A binder for the OmpR/PhoB-type domain-containing protein of Enterobacteriaceae faces a problem of solvation. The site, built from helices and loops, mixes charged and polar side chains with a few hydrophobic ones, and every polar group that a binder covers must be compensated for the water it loses.

The target sequence is: MVKLTVYGYRLGEHKEVEFLPFKRCLMRPEAQGNAIKFLRPTMANLLEFLLANAVGEIVPDKTLQIQVWEKNGLSCSSQRLWQVMNNLKRKLAQVGLSDDFILRITGQGYMIAEEKVLELYCKERPYAQSENSWLPKQSKTNQKFSATLSE

The starting design, a helical minibinder of 91 residues, is: MSKKAKKILYKIEEALNTIEFYAPEIKKLSKKEFRKFEKALKRFVKLMKELRKIPGEKNKIAWLQHKMALKEINKEFGGIKEIEKALKKLQ

Modelled complex:
């Protein structure tokens, strides 16, 4: 019984940026002199939530406040969400993503365009094991083999 | 790591998020915004001193990581006098 588990994401028009939630990092794996940016926990959780729930769909501000902050026992306000979102957008720009990677939909929430996101998968061990089987793969080849379970 | 240390660490992250939000435009902040920036720095220093009092290797590592995070914000935005003062209070 083999399950596929998302361990990371490729981002951008050309999938040029890699986000690894478990390391809380953004990087350009193909760039010479790699640009690596680390994200503090709440900022990384925000990005991961958006990538899991806002790709091709609008996620309301209140949903973000509840799921990223209040679910973790933390208080949030609209201003705190806005501050962390702004900091996140700046980090994304520093690794080369466009200003519109995360779209503000006025009066509704936030969205990421579906064509700008690729999920990276790994095999997960059976339920009897609790070890994390995630290992980053050469990102350029992962996209082609979701149907064939490449390594 | 204890529940007490985890709470303090989260509040430290919140203070850093506020500091990082205002730092890029430090010279253009309104009086009210500048006070929020200064308050976040004071809160960061206070919380870092509180964390330092809690024994444990994980807490010492986290303390160093957050001090480094503030140093990185300072470097990224060209050296900010208020951040440099806050860093001195931690050494």
């Amino acid at each position: 019984m083999v399950k596929l588990t998302v361990y990371g994401y490729r981002l951008g028009e050309h999938k040029e940026v890699e986000f690894l939630p478990f390391k809380r990092c953004l990087m350009r794996p193909e760039a010479q002199g790699n640009a690596i940016k680390f994200l503090r926990p709440t900022m990384a959780n925000l990005l991961e939530f958006l990538l899991a729930n806002a790709v091709g769909e609008i996620v309301p501000d209140k949903t973000l406040q509840i799921q990223v902050w209040e679910k973790n026992g933390l208080s949030c306000s609209s201003q705190r969400l806005w501050q962390v979102m702004n900091n996140l957008k700046r980090k994304l720009a520093q690794v080369g993503l466009s200003d519109d990677f995360i779209l503000r939909i006025t009066g509704q929430g936030y969205m990421i365009a579906e064509e700008k996101v690729l999920e990276l998968y790994c095999k997960e061990r059976p339920y009897a094991q609790s070890e994390n089987s995630w290992l980053p793969k050469q990102s350029k080849t992962n996209q082609k083999f979701s149907a064939t379970l490449s390594e | 790591m204890s529940k007490k240390a985890k709470k303090i660490l989260y509040k430290i992250e919140e203070a850093l998020n506020t500091i990082e939000f205002y730092a890029p435009e430090i010279k253009k902040l309104s009086k009210k915004e500048f006070r929020k920036f200064e308050k976040a720095l004071k809160r960061f220093v206070k919380l870092m001193k509180e964390l330092r009092k809690i024994p444990g290797e994980k807490n010492k590592i986290a303390w160093l990581q957050h001090k480094m995070a503030l140093k990185e914000i300072n470097k990224e935005f060209g050296g900010i006098k208020e951040i440099e003062k806050a860093l001195k209070k931690l050494q």

None of these binders has been made or assayed, and all structures and effects on binding are predictions. Each mutant carries one replacement and is compared with the working design, the best design up to that point.

## Mutant 1: Glu20 to Gln

Changing Glu20 to Gln in the binder's first helix is expected to hurt greatly. The glutamate forms salt bridges with the target's Arg40, Arg90 and Lys91 and rests against Asn87, whereas the mutant cannot be placed reliably on the target. Glutamine has nearly the same shape, so the missing charge is the likely cause. Glu20 stays.

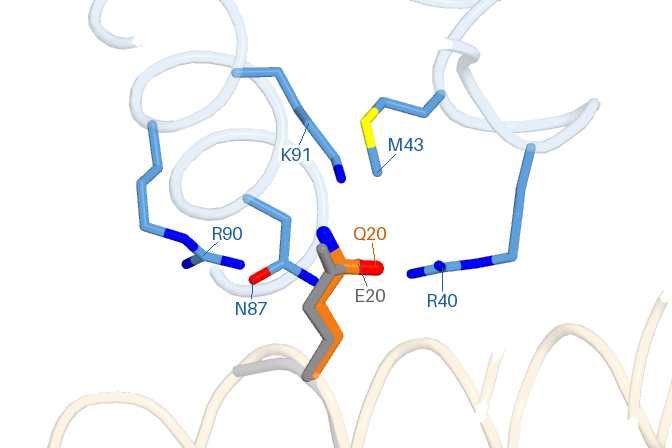
Glu20 to Gln, overlaid on the earlier pose, with the old side chain gray, the new one orange, and target residues Arg40, Asn87, Arg90 and Lys91 among those in blue. Dashes in these pictures mark polar contacts in a single prediction; the description keeps to bonds found in a majority of the models.

## Mutant 2: Phe21 to Ala

At the next position, Phe21 to Ala is expected to hurt. The ring lies against the target's Trp82, Gln83 and Asn86, while the backbone hydrogen-bonds to Asn87. With alanine, no dependable binding arrangement emerges, presumably because a methyl group covers too little of this patch. Phe21 is retained.

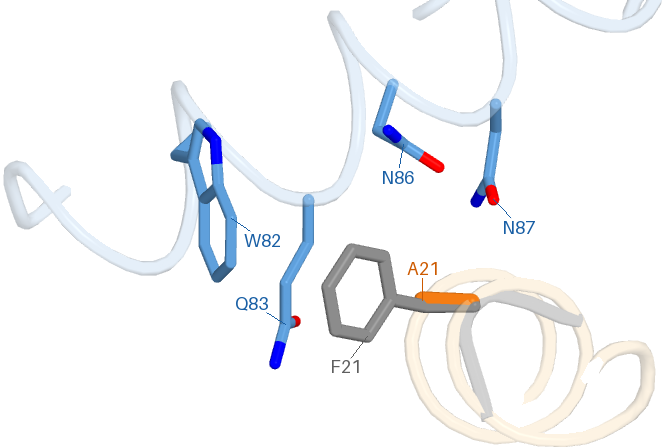
Phe21 to Ala, overlaid on the earlier pose, beside target Trp82, Gln83, Asn86 and Asn87.

## Mutant 3: Tyr22 to Ser

Little change is expected from Tyr22 to Ser, also in the first helix. Tyrosine only grazes the target's Gln79 and Gln83, and serine makes no lasting contact. The binder's Pro24 also leaves target Arg90, apparently at little cost. The ring seems dispensable, but with no gain the replacement is not adopted.

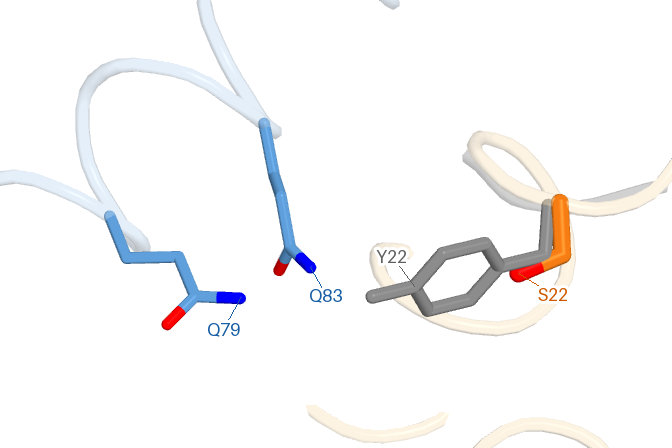
Tyr22 to Ser, with target Gln79 and Gln83.

## Mutant 4: Glu13 to Tyr

Glu13 to Tyr is expected to hurt severely. This first-helix glutamate fits against the target's Arg40, Pro41 and Thr42, hydrogen-bonding to both the side chain and backbone of Thr42. The mutant's placement is uncertain, but a bulky neutral ring is probably a poor substitute for a carboxylate here. Glu13 stays.

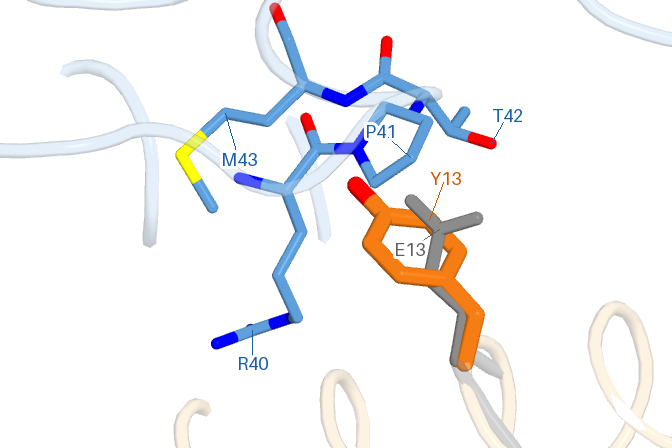
Glu13 to Tyr, overlaid on the earlier pose, near target Arg40, Pro41 and Thr42.

## Mutant 5: Thr18 to Ala

The first-helix replacement Thr18 to Ala is expected neither to help nor to hurt. Either residue merely brushes the target's Gln83, which suggests that the hydroxyl contributes little in this design. The working design is unchanged.

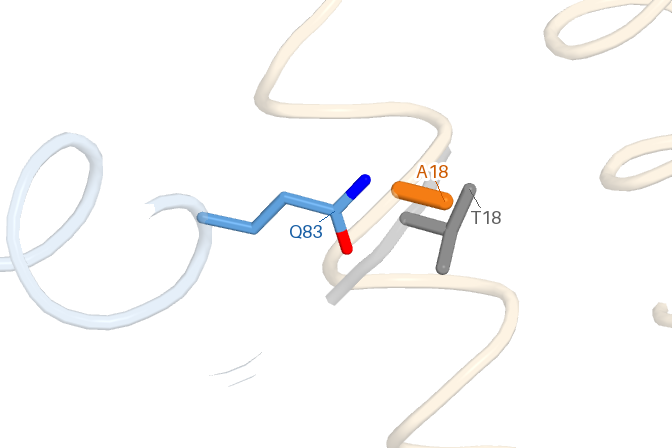
Thr18 to Ala, beside target Gln83.

## Mutant 6: Glu14 to Gln

Converting Glu14 to Gln is expected to hurt. From the first helix, the glutamate lies along the target's Arg80 and forms a salt bridge with it. The mutant has no convincing bound position. An amide can still hydrogen-bond but cannot form an ion pair, so charge again appears to matter, and Glu14 is kept.

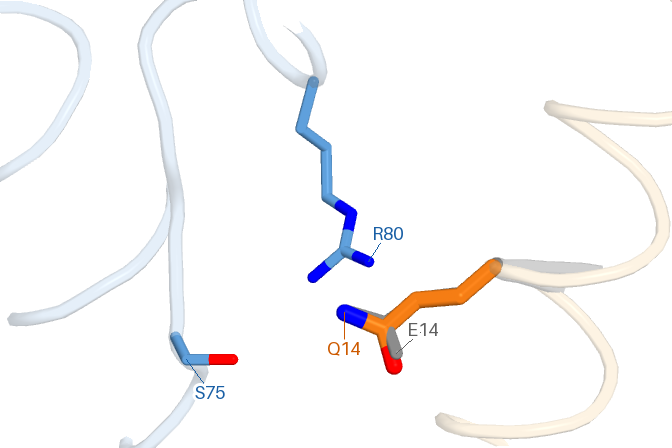
Glu14 to Gln, overlaid on the earlier pose, with target Ser75 and Arg80.

## Mutant 7: Lys36 to Met

In the second helix, Lys36 to Met is expected to make no real difference. Both side chains only skim the target's Gln79, as befits a peripheral position. The backbone hydrogen bond from binder Phe21 to target Asn87 disappears without evident penalty. The replacement is not carried forward.

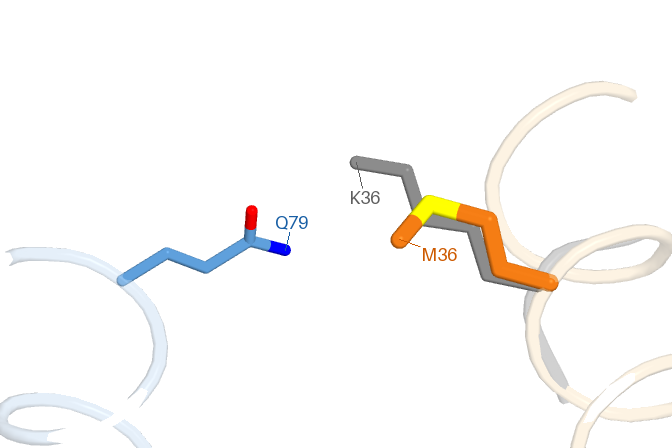
Lys36 to Met, near target Gln79.

## Mutant 8: Asn17 to Asp

Changing Asn17 to Asp in the first helix is expected to help greatly. Asparagine hydrogen-bonds to the target's Arg40, touches Val84 and bonds through its backbone to Asn87. Aspartate preserves the Val84 and Asn87 contacts while forming salt bridges with both Arg40 and Arg80. The gain probably comes from placing a negative charge between these arginines with almost no change in shape. This mutant becomes the working design.

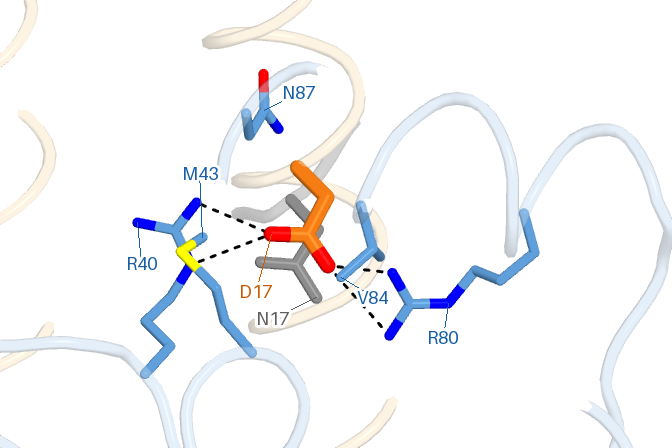
Asn17 to Asp, among target Arg40, Arg80, Val84 and Asn87.

## Mutant 9: Glu20 to Leu

Glu20 to Leu is expected to hurt badly. In the new working design, the glutamate pairs with the target's Arg40 and Lys91 and touches Asn87. With leucine, the complex has no trustworthy arrangement. A small hydrocarbon group presumably offers these basic residues little in return for lost water, so the mutant is set aside.

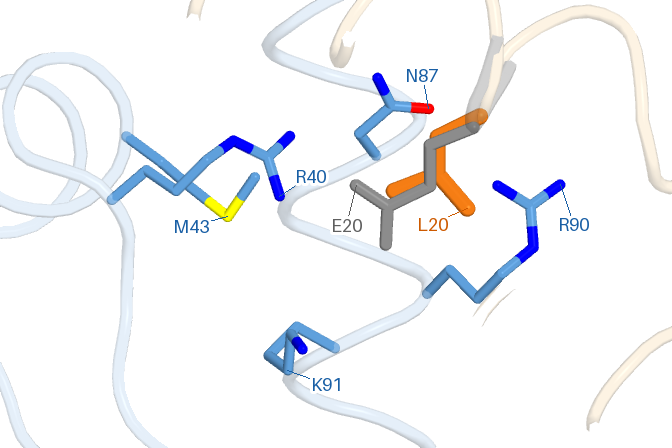
Glu20 to Leu, with target Arg40, Asn87, Arg90 and Lys91.

## Mutant 10: Leu16 to Gln

Binding is expected to stay about the same with Leu16 to Gln. Either side chain reaches from the first helix to lie against the target's Arg40, so this contact does not seem to require a hydrophobic residue. Leu16 remains.

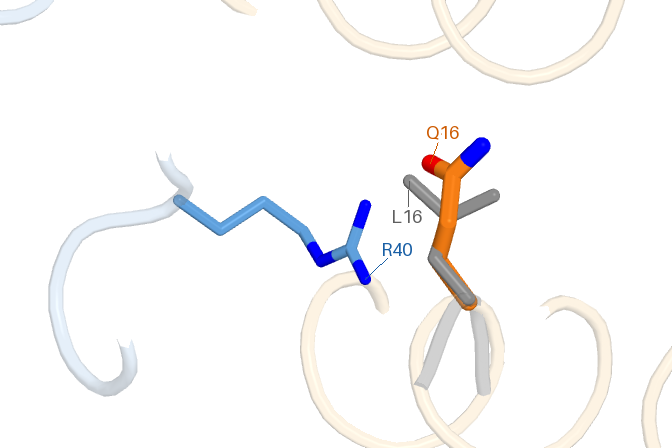
Leu16 to Gln, beside target Arg40, with the old binder overlaid on the new pose.

## Mutant 11: Ala69 to Asp

In the third helix, Ala69 to Asp is expected to help. Alanine has no persistent contact with the target, and aspartate only just reaches its Arg40. So slight a contact does not explain the gain, although longer-range attraction between the opposite charges may contribute. Asp69 joins Asp17 in the working design.

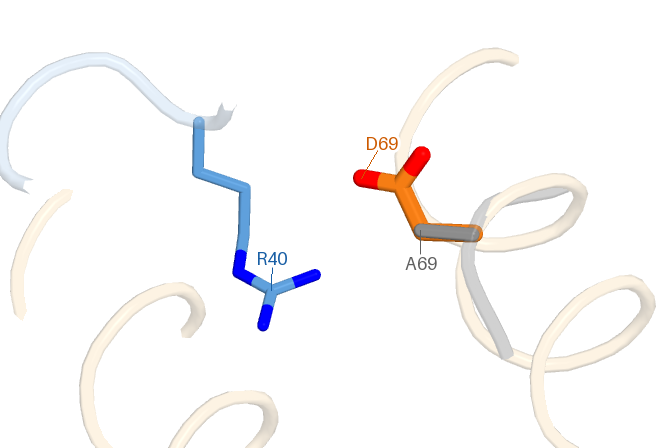
Ala69 to Asp, near target Arg40.

## Mutant 12: Thr18 to Lys

The replacement Thr18 to Lys is expected to hurt. Threonine now hydrogen-bonds to the target's Gln83, which lysine scarcely meets. The binder's Asp17 also loses contact with target Val84, and its Phe21 loses the backbone bond to target Asn87. Since alanine is tolerated in the starting design, added length and positive charge near target Arg80 are likelier causes than the missing hydroxyl. Thr18 stays.

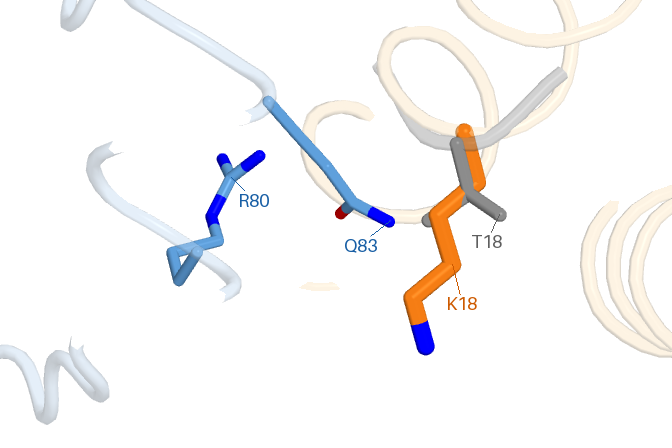
Thr18 to Lys, with target Arg80 and Gln83.

## Mutant 13: Leu16 to Lys

Leu16 to Lys is expected to hurt greatly. Where leucine rests on the target's Arg40, lysine brings a like charge close, and binder Glu13 loses its packing against Arg40 and Thr42 and its bond to the Thr42 backbone. New contacts from binder Asp69 to Arg40 and binder Glu76 to target Lys91 do not compensate. Because neutral glutamine is tolerated, repulsion is the probable cause. The mutant is dropped.

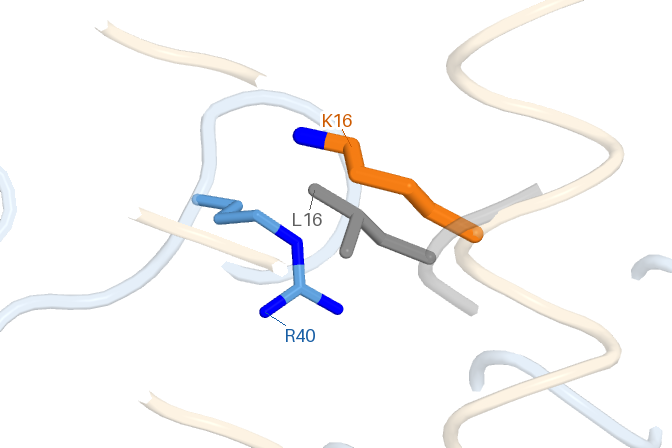
Leu16 to Lys, beside target Arg40.

## Mutant 14: Glu20 to Trp

Changing Glu20 to Trp is expected to hurt. The indole spreads over the target's Asn87, Arg90 and Lys91, but the salt bridges at this position are gone, and the binder's Tyr10, Asp17 and Phe21 also lose contacts. Broad packing may repay part of the lost charge, which would explain a milder penalty than with glutamine or leucine. Glutamate is still preferred.

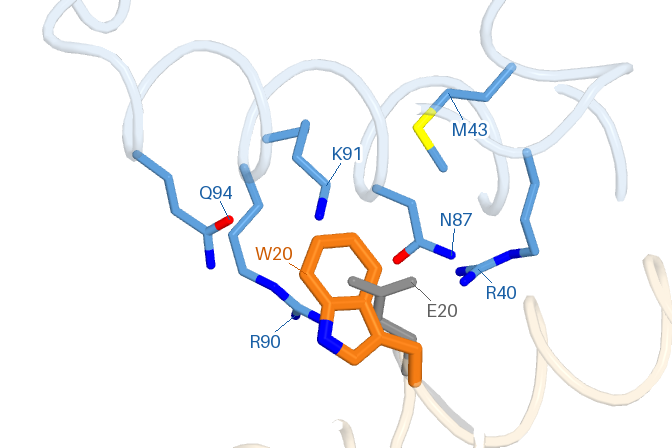
Glu20 to Trp, among target Arg40, Asn87, Arg90 and Lys91.

## Mutant 15: Phe21 to Leu

Phe21 to Leu is expected to hurt. Leucine still meets the target's Trp82 and Asn86, but gives up Gln83 and the backbone bond to Asn87, while binder Asp17 trades contact with target Val84 for Gln83. Together with the alanine mutant, this suggests that the patch needs a broad, flat ring more than hydrophobicity alone. Phe21 is kept.

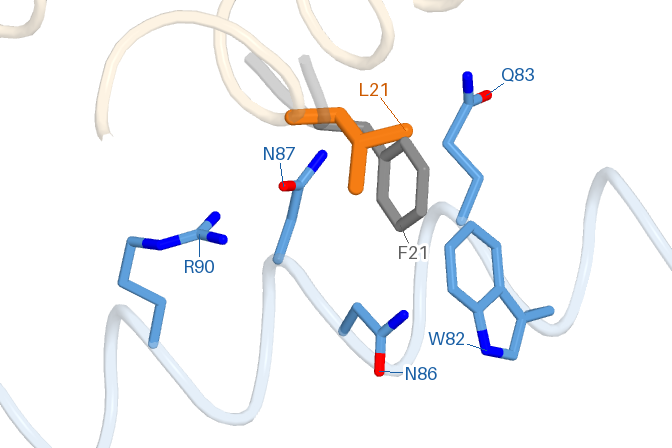
Phe21 to Leu, with target Trp82, Gln83, Asn86 and Asn87.

## Mutant 16: Leu16 to Trp

Enlarging Leu16 to Trp is expected to hurt severely. Like leucine, tryptophan touches the target's Arg40, but the arginine changes partners on the binder. It gains a hydrogen bond with His66 and a salt bridge with Asp69, and loses its salt bridges with Asp17 and Glu20. The large ring seems to divert Arg40 from its more valuable pairings, so Leu16 stays.

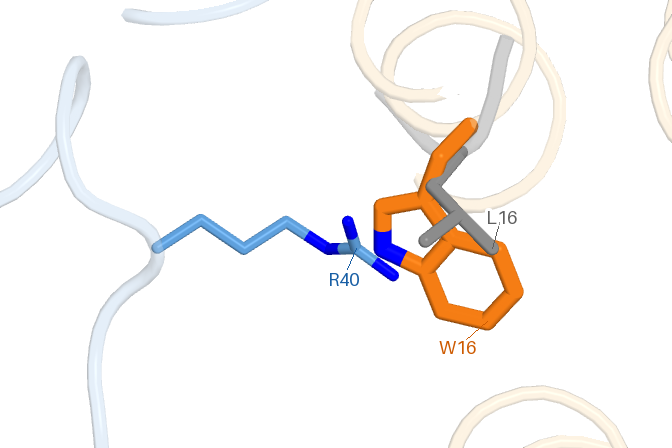
Leu16 to Trp, beside target Arg40.

## Mutant 17: Glu13 to Val

Glu13 to Val is expected to hurt a great deal. Valine touches only the target's Pro41, giving up the contact with Arg40 and the hydrogen bonds to Thr42. The binder's Tyr10 also loses its bonds to target Trp69 and Ser75. As with tyrosine at position 13, removing the carboxylate is a plausible cause, and the replacement is rejected.

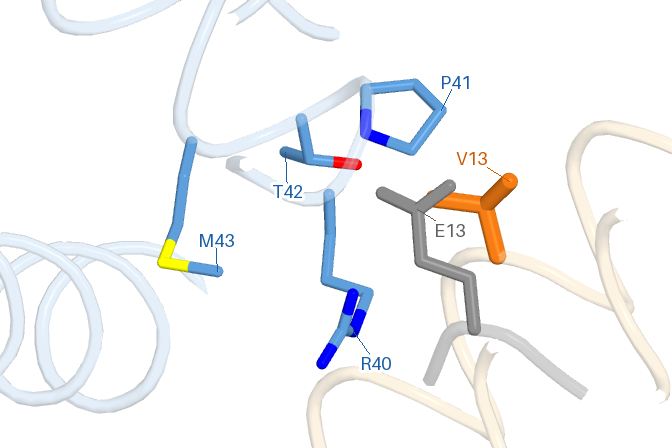
Glu13 to Val, near target Arg40, Pro41 and Thr42.

## Mutant 18: Tyr10 to Asp

In the first helix, Tyr10 to Asp is expected to help. Tyrosine lies against the target's Leu74 and hydrogen-bonds to Trp69 and the Ser75 backbone. Aspartate gives up Trp69, keeps the others, bonds to the Ser75 side chain, and engages Arg80 through a salt bridge and its own backbone. Elsewhere, binder Asp69 settles against target Arg40, and binder Glu76 pairs with target Lys91. These gains appear to outweigh the contacts that binder Glu13 loses with Arg40 and Thr42. Asp10 is adopted.

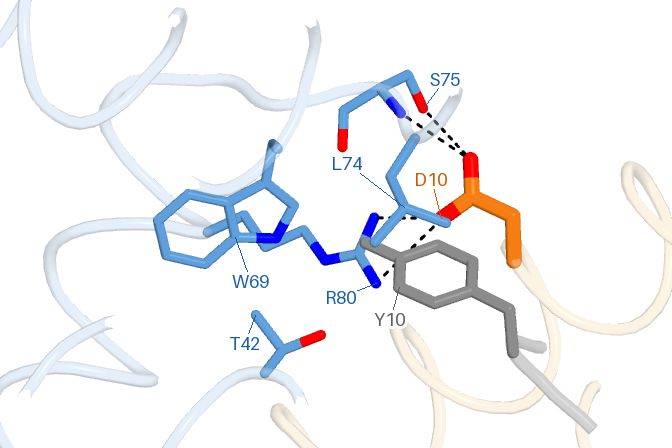
Tyr10 to Asp, with target Trp69, Leu74, Ser75 and Arg80.

## The resulting design

The best design of the series combines Tyr10 to Asp, Asn17 to Asp and Ala69 to Asp. Its interface is modelled with confidence, and it is predicted to bind far better than the start.

Its sequence is: MSKKAKKILDKIEEALDTIEFYAPEIKKLSKKEFRKFEKALKRFVKLMKELRKIPGEKNKIAWLQHKMDLKEINKEFGGIKEIEKALKKLQ

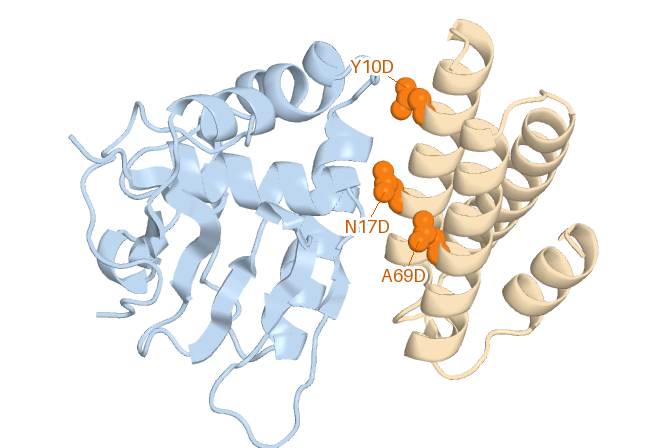
The whole final complex, with the target pale blue, the binder pale orange, and the changed side chains Asp10, Asp17 and Asp69 as orange spheres.

The predictions favor a binder that lays an acidic helix face along the target's basic residues. On that face, Asp17 bridges target Arg40 and Arg80, Asp10 and Glu14 engage Arg80, and Glu20 pairs with Arg40 and Arg90. Glutamate is also favored at binder position 13, although the final contacts do not show why. From the third helix, Asp69 and Glu76 add negative charge beside target Arg40 and Lys91. Binder position 21 is best served by an aromatic ring over target Trp82, Gln83 and Asn86, and position 16 by a neutral side chain of moderate size. Positions 22 and 36 appear tolerant.

The changes to avoid, by the same predictions, are neutral residues in place of the binder's acids at 13, 14, 17 and 20, a smaller side chain at 21, lysine at 16 or 18, and bulk at 16 that draws the target's Arg40 away from Asp17 and Glu20.